Variants of a minibinder against bacterial acyl carrier protein

The target is bacterial acyl carrier protein: MKVNSTLALTDIIDFILNKVALHTKTPRDTLQADTSLAKVGVDSLIAVLLCGYLEDEYQLEIEPLIMFEYKTADQVANVIFKRVTSE

The starting minibinder, 88 residues long: HLSPEERRAARHRQQIKDGMDDLWDAVEANDLDGVRRVRDRFARQAPTNPYALFYTFFAQDIYSMVKANALSDDAREALALAKERLNR

Modelled complex:
């Protein structure tokens, strides 16, 4: 069994969107994988928080700048997924 | 051994660490002018340090909250996370 067989891209997307919903006070069910995070209120403060949560959850080092380079949860999740599954 | 690119990246990260340490101290001291000076320092670094632009916006958000005497729980947590990273 591969390590990455227990991790799905959609799990990372859900993790991100749950945190975004919590910190922007946006109903989770209005957020999609392709929702613009900046338009729902993800600013530099929330970007730092999200990076910290992602680092803790997935045991990575993540620069907060990626939250501005990548605009949606699926884009960020893809970066995380590739880093977790990279050896 | 660090390549020239790796050394430049390390210097850029050190600039951010130094600025965030100063930001932490200014917030702890309720020193609004100190927060402003850190923001302005990051802004001056931004043309050559790709992380500094992001942290200019971060310091601006902190400045606005300190000015309003309304530092949020999210801002406090974000400062703590950034400070913890300085110790890695």
């Amino acid at each position: 069994m591969k390590v990455n067989s227990t991790l799905a891209l959609t799990d990372i997307i859900d993790f991100i969107l749950n945190k975004v919903a919590l910190h922007t006070k946006t109903p989770r069910d209005t957020l999609q994988a392709d929702t613009s995070l900046a338009k729902v209120g993800v600013d530099s403060l929330i970007a730092v928080l999200l990076c910290g949560y992602l680092e803790d959850e997935y045991q990575l080092e993540i620069e907060p700048l990626i939250m501005f380079e990548y605009k949606t949860a699926d884009q960020v999740a893809n970066v995380i997924f590739k880093r977790v599954t990279s050896e | 051994h660090l390549s020239p690119e790796e050394r430049r990246a390390a210097r850029h990260r050190q600039q951010i660490k130094d600025g965030m340490d100063d930001l932490w101290d200014a917030v702890e001291a309720n020193d609004l002018d100190g927060v402003r000076r850190v923001r302005d320092r990051f802004a001056r670094q931004a043309p050559t340090n790709p992380y500094a632009l992001f942290y200019t916006f971060f310091a601006q958000d902190i400045y606005s909250m300190v000015k309003a005497n309304a530092l949020s729980d999210d801002a406090r947590e974000a400062l703590a996370l950034a400070k913890e990273r300085l110790n890695r």

Every structure and binding effect below is inferred by computation, and none has been measured.

The first trial is D74L + R85P, and its predicted affinity is lower than that of the start. Both positions are on binder helix 4. D74 normally hydrogen-bonds to target H23 and rests against L49, while binder R85 makes a salt bridge to target E55 and a hydrogen bond to the I62 backbone. The mutant cannot be placed reliably on the target. Neither new side chain can make those polar bonds, and proline disrupts helices, so either mutation could be responsible. The start remains the working design.

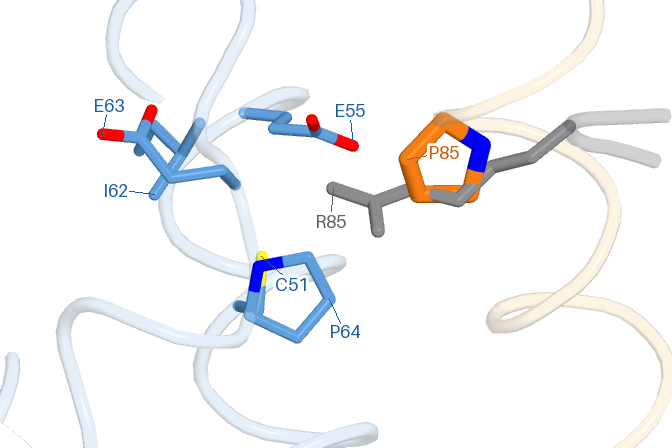
R85P near target C51, E55, I62, E63 and P64, with the old side chain gray, the new one orange and target residues blue, as in all close-ups. The close-ups each come from a single predicted structure, whose polar contacts are dashed; the text goes by what most predictions agree on, which may be fewer bonds.

In the modelling, F58P appears to compromise binding. From binder helix 3, F58 covers target S44, L45 and V48, whereas proline reaches only V48. The binder shifts: its R85 gains a salt bridge to target D56, but its F54 leaves target S44, and its D61 and M65 leave target L45. The missing ring and a distorted helix probably both matter, and F58 stays.

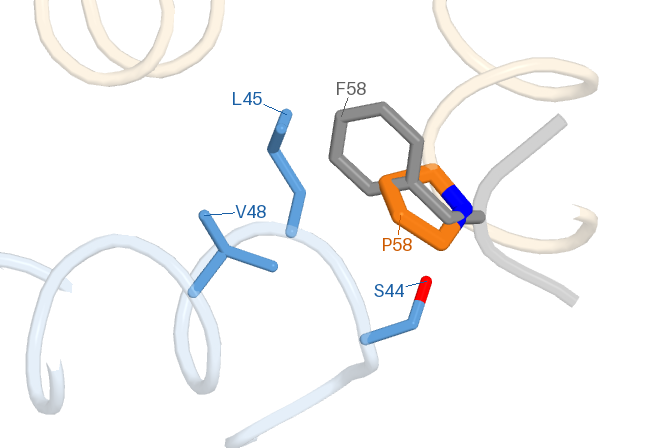
F58P with target S44, L45 and V48.

Carrying F57Y, the modelled complex appears about as stable as with the working design. F57, on binder helix 3, only grazes target S44 and F68, and tyrosine settles more fully against F68. That added contact brings no clear benefit, so the mutation is not kept.

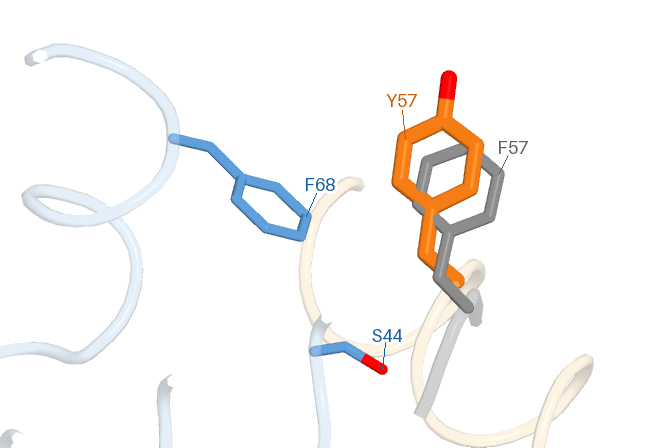
F57Y beside target S44 and F68.

For A78F, predicted affinity drops. A78 on binder helix 4 nestles against target L45, V48 and L49, and with phenylalanine there the model finds no dependable binding arrangement. The patch is hydrophobic, but the helices likely approach too closely to admit a ring where a methyl group sits. Alanine stays.

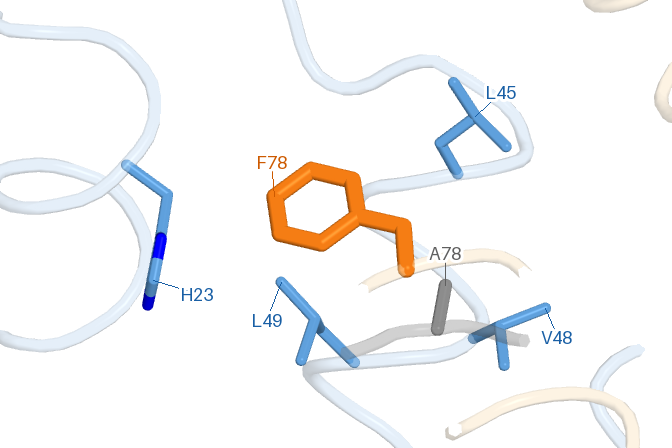
A78F with target H23, L45, V48 and L49.

By the calculations, P4E + F57Y appears neutral. Position 4, on binder helix 1, makes no lasting contact with the target as either proline or glutamate. Binder Y57 again leans on target F68, just as it does alone, and the distant glutamate seems to add nothing. Neither mutation is carried forward.

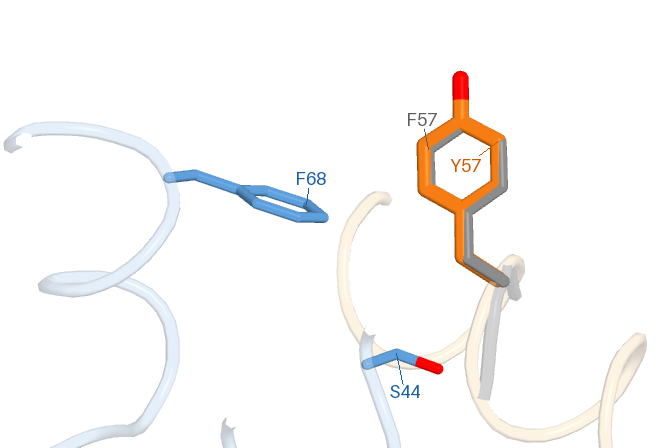
F57Y, from the P4E + F57Y pair, with target S44 and F68.

With Y51Q, the complex is predicted to be more stable. Y51 on binder helix 3 lies against target E63 and L65, and glutamine keeps only the E63 contact. A flexible polar side chain may suit the edge of that acidic loop better than a ring, although the contacts alone do not explain the gain. Y51Q joins the working design.

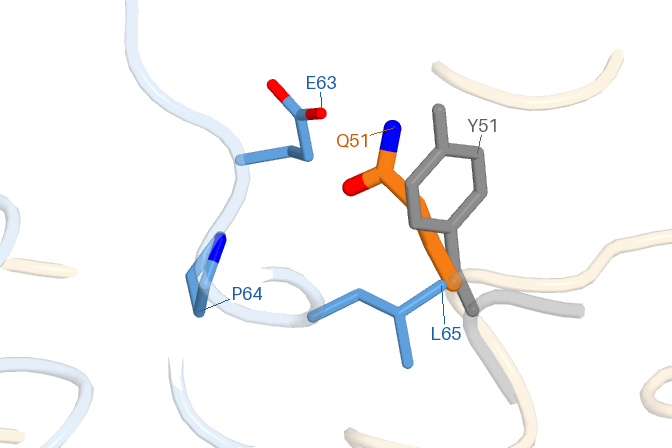
Y51Q next to target E63, P64 and L65.

Computed affinity for F54Y is reduced. F54 on binder helix 3 sits among target S44, A47, V48, P64, L65 and F68. Tyrosine keeps most of these neighbours and adds a hydrogen bond to the target S44 backbone, but loses A47. Burying a hydroxyl means stripping away its water and finding room for it, which in this mostly nonpolar pocket may cost more than the bond returns. F54 is retained.

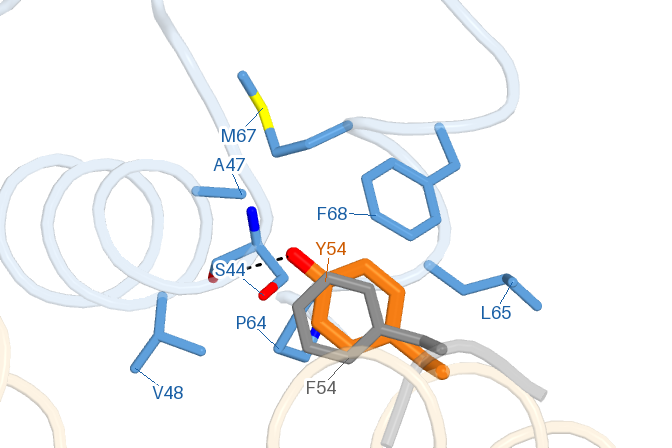
F54Y among target S44, A47, V48, P64, L65, M67 and F68.

According to the model, Q51F + D74F weakens binding. Binder F51 gives up glutamine's contact with target E63 and finds no steady replacement. Binder F74 spreads over target L45, I46 and L49 but cannot keep the hydrogen bond to H23. Along helix 4, binder E77 also loses its hydrogen bond to target Y53, and binder A78 and R85 lose packing against target V48 and E55, respectively. The ring at 74 may unseat the helix, though either mutation could contribute. Both are dropped.

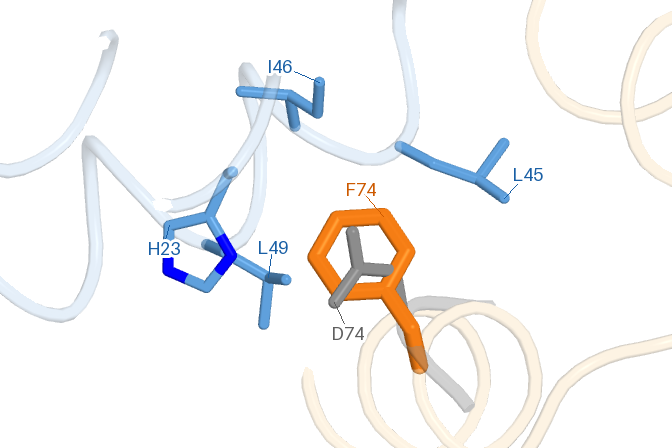
D74F with target H23, L45, I46 and L49.

Carrying A78W, the predicted complex is less stable than with the working design. Tryptophan still touches target L45 and L49, but trades V48 for I46. Meanwhile binder D74 loses target H23 and L49, and binder E77 also comes off target L49. As with phenylalanine, the likely problem is bulk that props helix 4 away from the surface, and A78 stays.

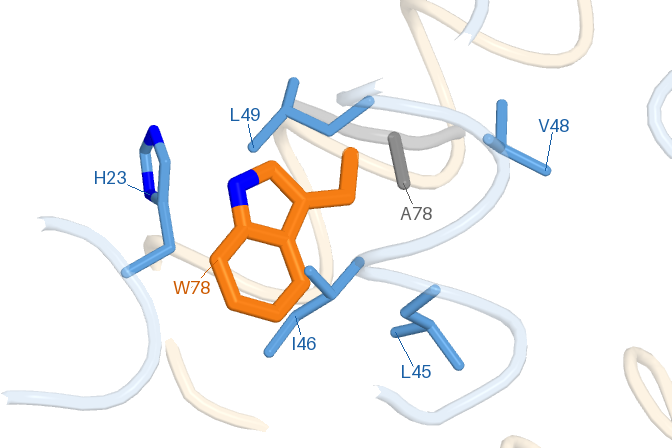
A78W against target H23, L45, I46, V48 and L49.

Predicted affinity for R85K + L86Y is greatly improved. Near the end of binder helix 4, R85 pairs with target E55 and hydrogen-bonds to the I62 backbone. Lysine keeps both bonds and adds a salt bridge to target E61. Binder position 86 has no steady target contact before or after, and binder F57 loses its contact with target F68. An amine shared between two glutamates is an appealing explanation, but an indirect effect of Y86 cannot be excluded. Both mutations enter the working design.

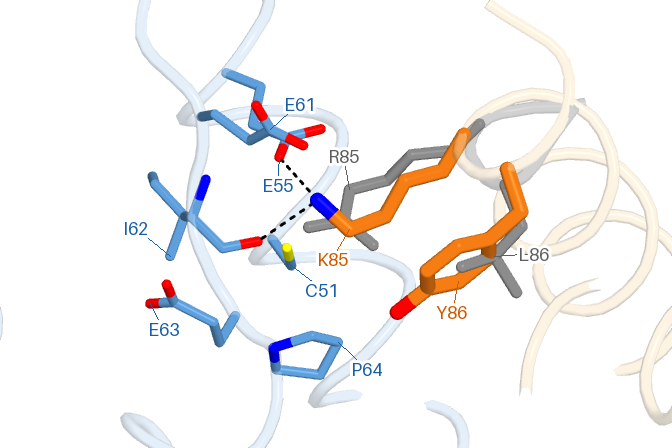
R85K + L86Y with target C51, E55, E61, I62, E63 and P64.

In the calculations, E28Q has little effect on binding. This position on binder helix 1 does not engage the target with either side chain, so removing its charge has no interface contact to alter. The working design keeps E28.

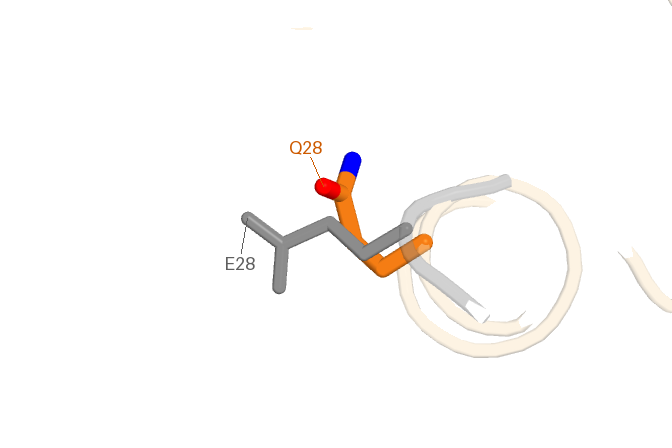
E28Q, with no target residue near enough to draw.

With A78R + A82T, the modelled complex appears far less stable. On binder helix 4, A78 fits against target L45, V48 and L49, while binder A82 just brushes target V48. No trustworthy placement emerges for the mutant. A long, charged arginine in that tight hydrophobic spot is the natural suspect, given the other substitutions at 78, but threonine is also a poorer helix former than alanine and may add to the loss. Neither is kept.

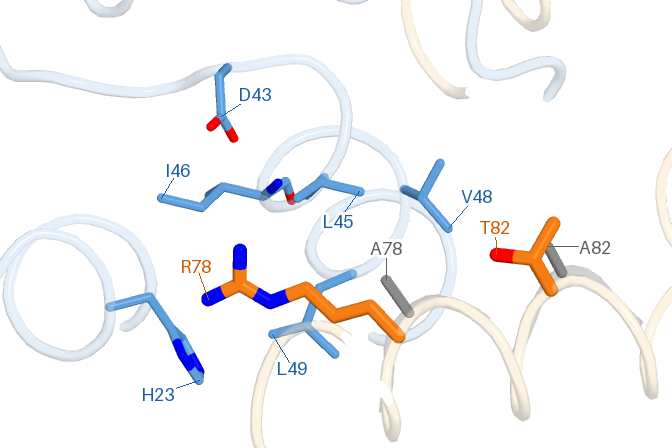
A78R + A82T near target H23, D43, L45, I46, V48 and L49.

For Q51R + K85R, expected affinity falls. Binder R51 keeps the contact with target E63 and adds a salt bridge to it. Binder R85 still pairs with target E55 and touches P64, but lacks lysine's bonds to target E61 and the I62 backbone. This fits a preference for lysine at 85, although the simultaneous change at 51 prevents a clean test. Q51 and K85 remain in the binder.

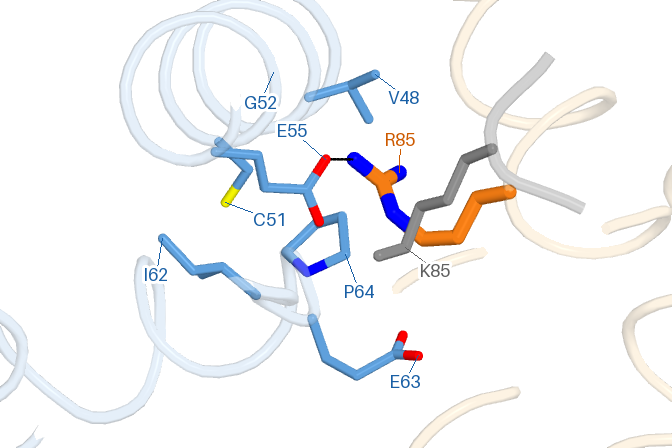
K85R with target V48, C51, G52, E55, I62, E63 and P64.

The modelling suggests that D74S compromises binding. Serine loses aspartate's hydrogen bond to target H23 and hardly reaches L49, and binder I62 comes away from target L45. Here position 74 changes alone, so the case for aspartate is more direct: its reach and carboxylate seem to suit the histidine in a way a short hydroxyl does not. D74 stays.

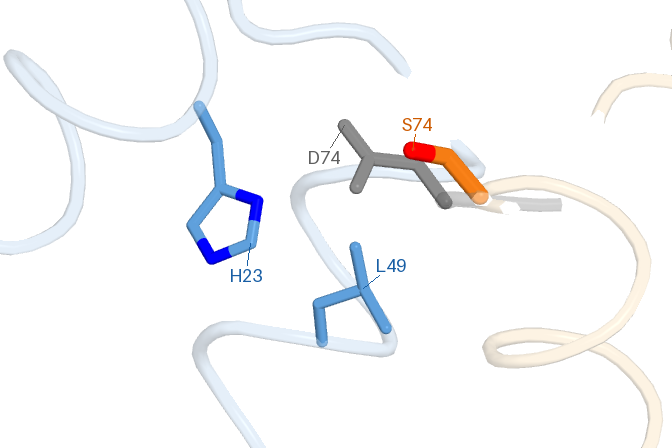
D74S beside target H23 and L49.

Carrying P50Y + D61R, the complex is computed to be about as stable as with the working design. Both sit on binder helix 3. Y50 makes fuller contact with target L65 than proline does, and binder R61 turns a close approach of like charges into a salt bridge with target D43. However, aspartate's hydrogen bond to target S44 and its contact with L45 disappear. Binder I62 and A75 also lose target L45, while binder L81 gains target G52. Gains and losses may simply cancel, and the pair is not adopted.

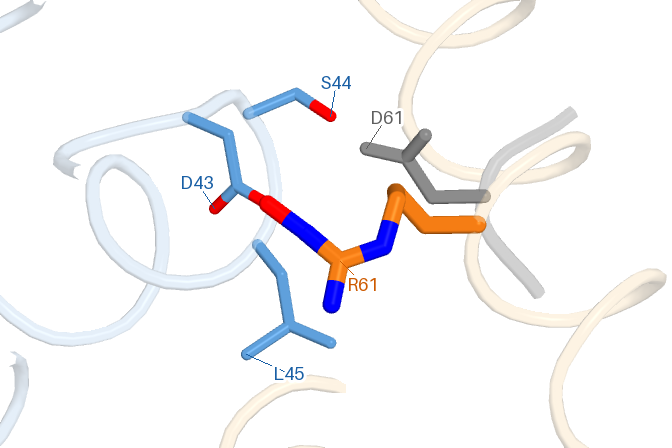
D61R with target D43, S44 and L45.

Predicted affinity for M65E + E77A is improved. M65 on binder helix 3 rests on target L45, which glutamate only skims. E77 on binder helix 4 touches target L49 and hydrogen-bonds to Y53, whereas alanine keeps just a faint contact with L49. Binder A75 loses target L45 as well. These are all losses, so the contacts do not explain the result, and neither mutation can be credited alone. Both go into the working design.

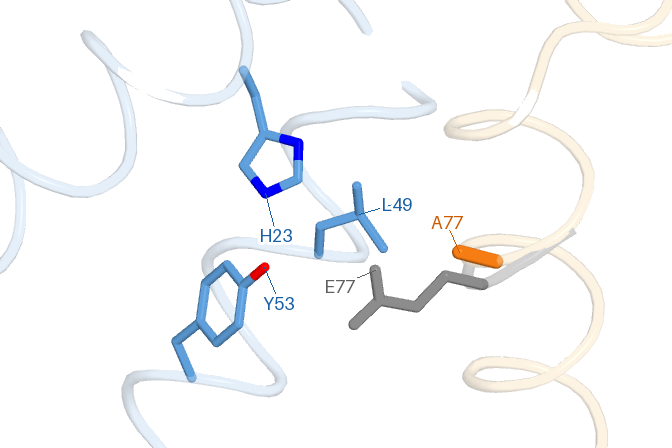
E77A near target H23, L49 and Y53.

By the model's account, A78V severely weakens binding. Alanine's snug fit against target L45, V48 and L49 gives way to a complex with no reliable geometry. Valine is only modestly larger, but it branches right next to the backbone, where a closely packed helix probably has no room to spare. Alanine is kept.

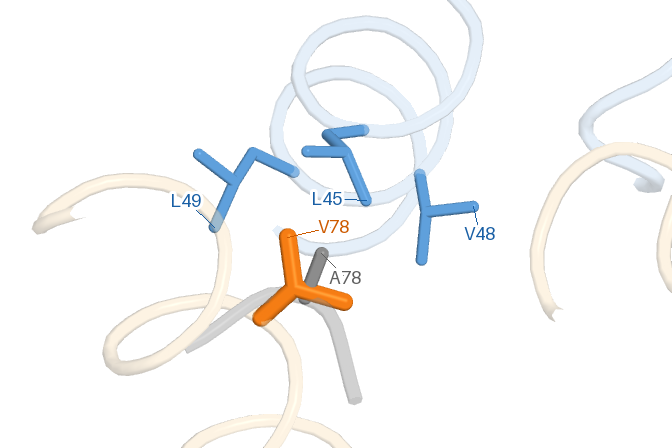
A78V with target L45, V48 and L49.

With A77E + L81W, predicted stability is about level with the working design. Binder E77 recovers its contact with target L49 and its hydrogen bond to Y53. One turn along helix 4, binder L81 lies on target V48 and L49; tryptophan leaves L49 and stretches from V48 across target C51, G52, E55 and P64. The broader footprint brings no net advantage in this pairing, so neither mutation is retained.

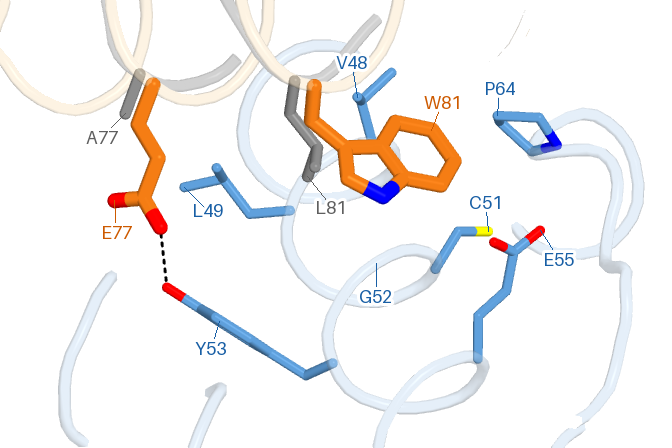
A77E + L81W with target V48, L49, C51, G52, Y53, E55 and P64.

The best design overall is predicted to bind far better than the start, with a confidently modelled interface. It carries Y51Q + M65E + E77A + R85K + L86Y.

Its sequence: HLSPEERRAARHRQQIKDGMDDLWDAVEANDLDGVRRVRDRFARQAPTNPQALFYTFFAQDIYSEVKANALSDDARAALALAKEKYNR

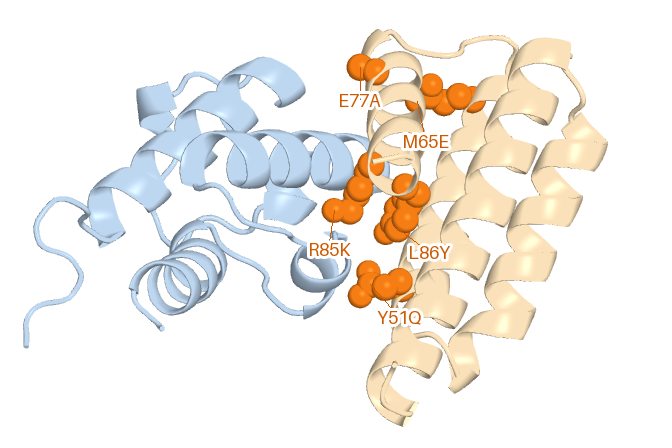
The whole final complex, with the target pale blue, the binder pale orange and side chains that differ from the start as orange spheres.

For this target, the predictions favor two binder helices laid closely over the hydrophobic patch at target L45, V48 and L49. Binder F58, I62, A78 and L81 cover that patch, and binder F54 fills the adjoining pocket toward target P64, L65 and F68. Phenylalanine is preferred to tyrosine at 54 and to proline at 58. Position 78 does best as alanine, since every variant with something larger there fares worse, while 81 seems to have room for a bigger side chain.

Around that core, the predictions favor specific polar partners: binder D74 for target H23, and binder K85 for target E55 and the I62 backbone, with binder R88 also pairing with target E55. The lysine's advantage is seen only together with binder Y86. Binder D61 hydrogen-bonds to target S44, though it appears replaceable. On the binder's rim, glutamine is favored at 51, and E65 with A77 as a pair. Avoid proline at the helical contact positions, bulk at 78 and loss of the aspartate at 74, and do not assume that an extra contact or salt bridge will raise predicted affinity.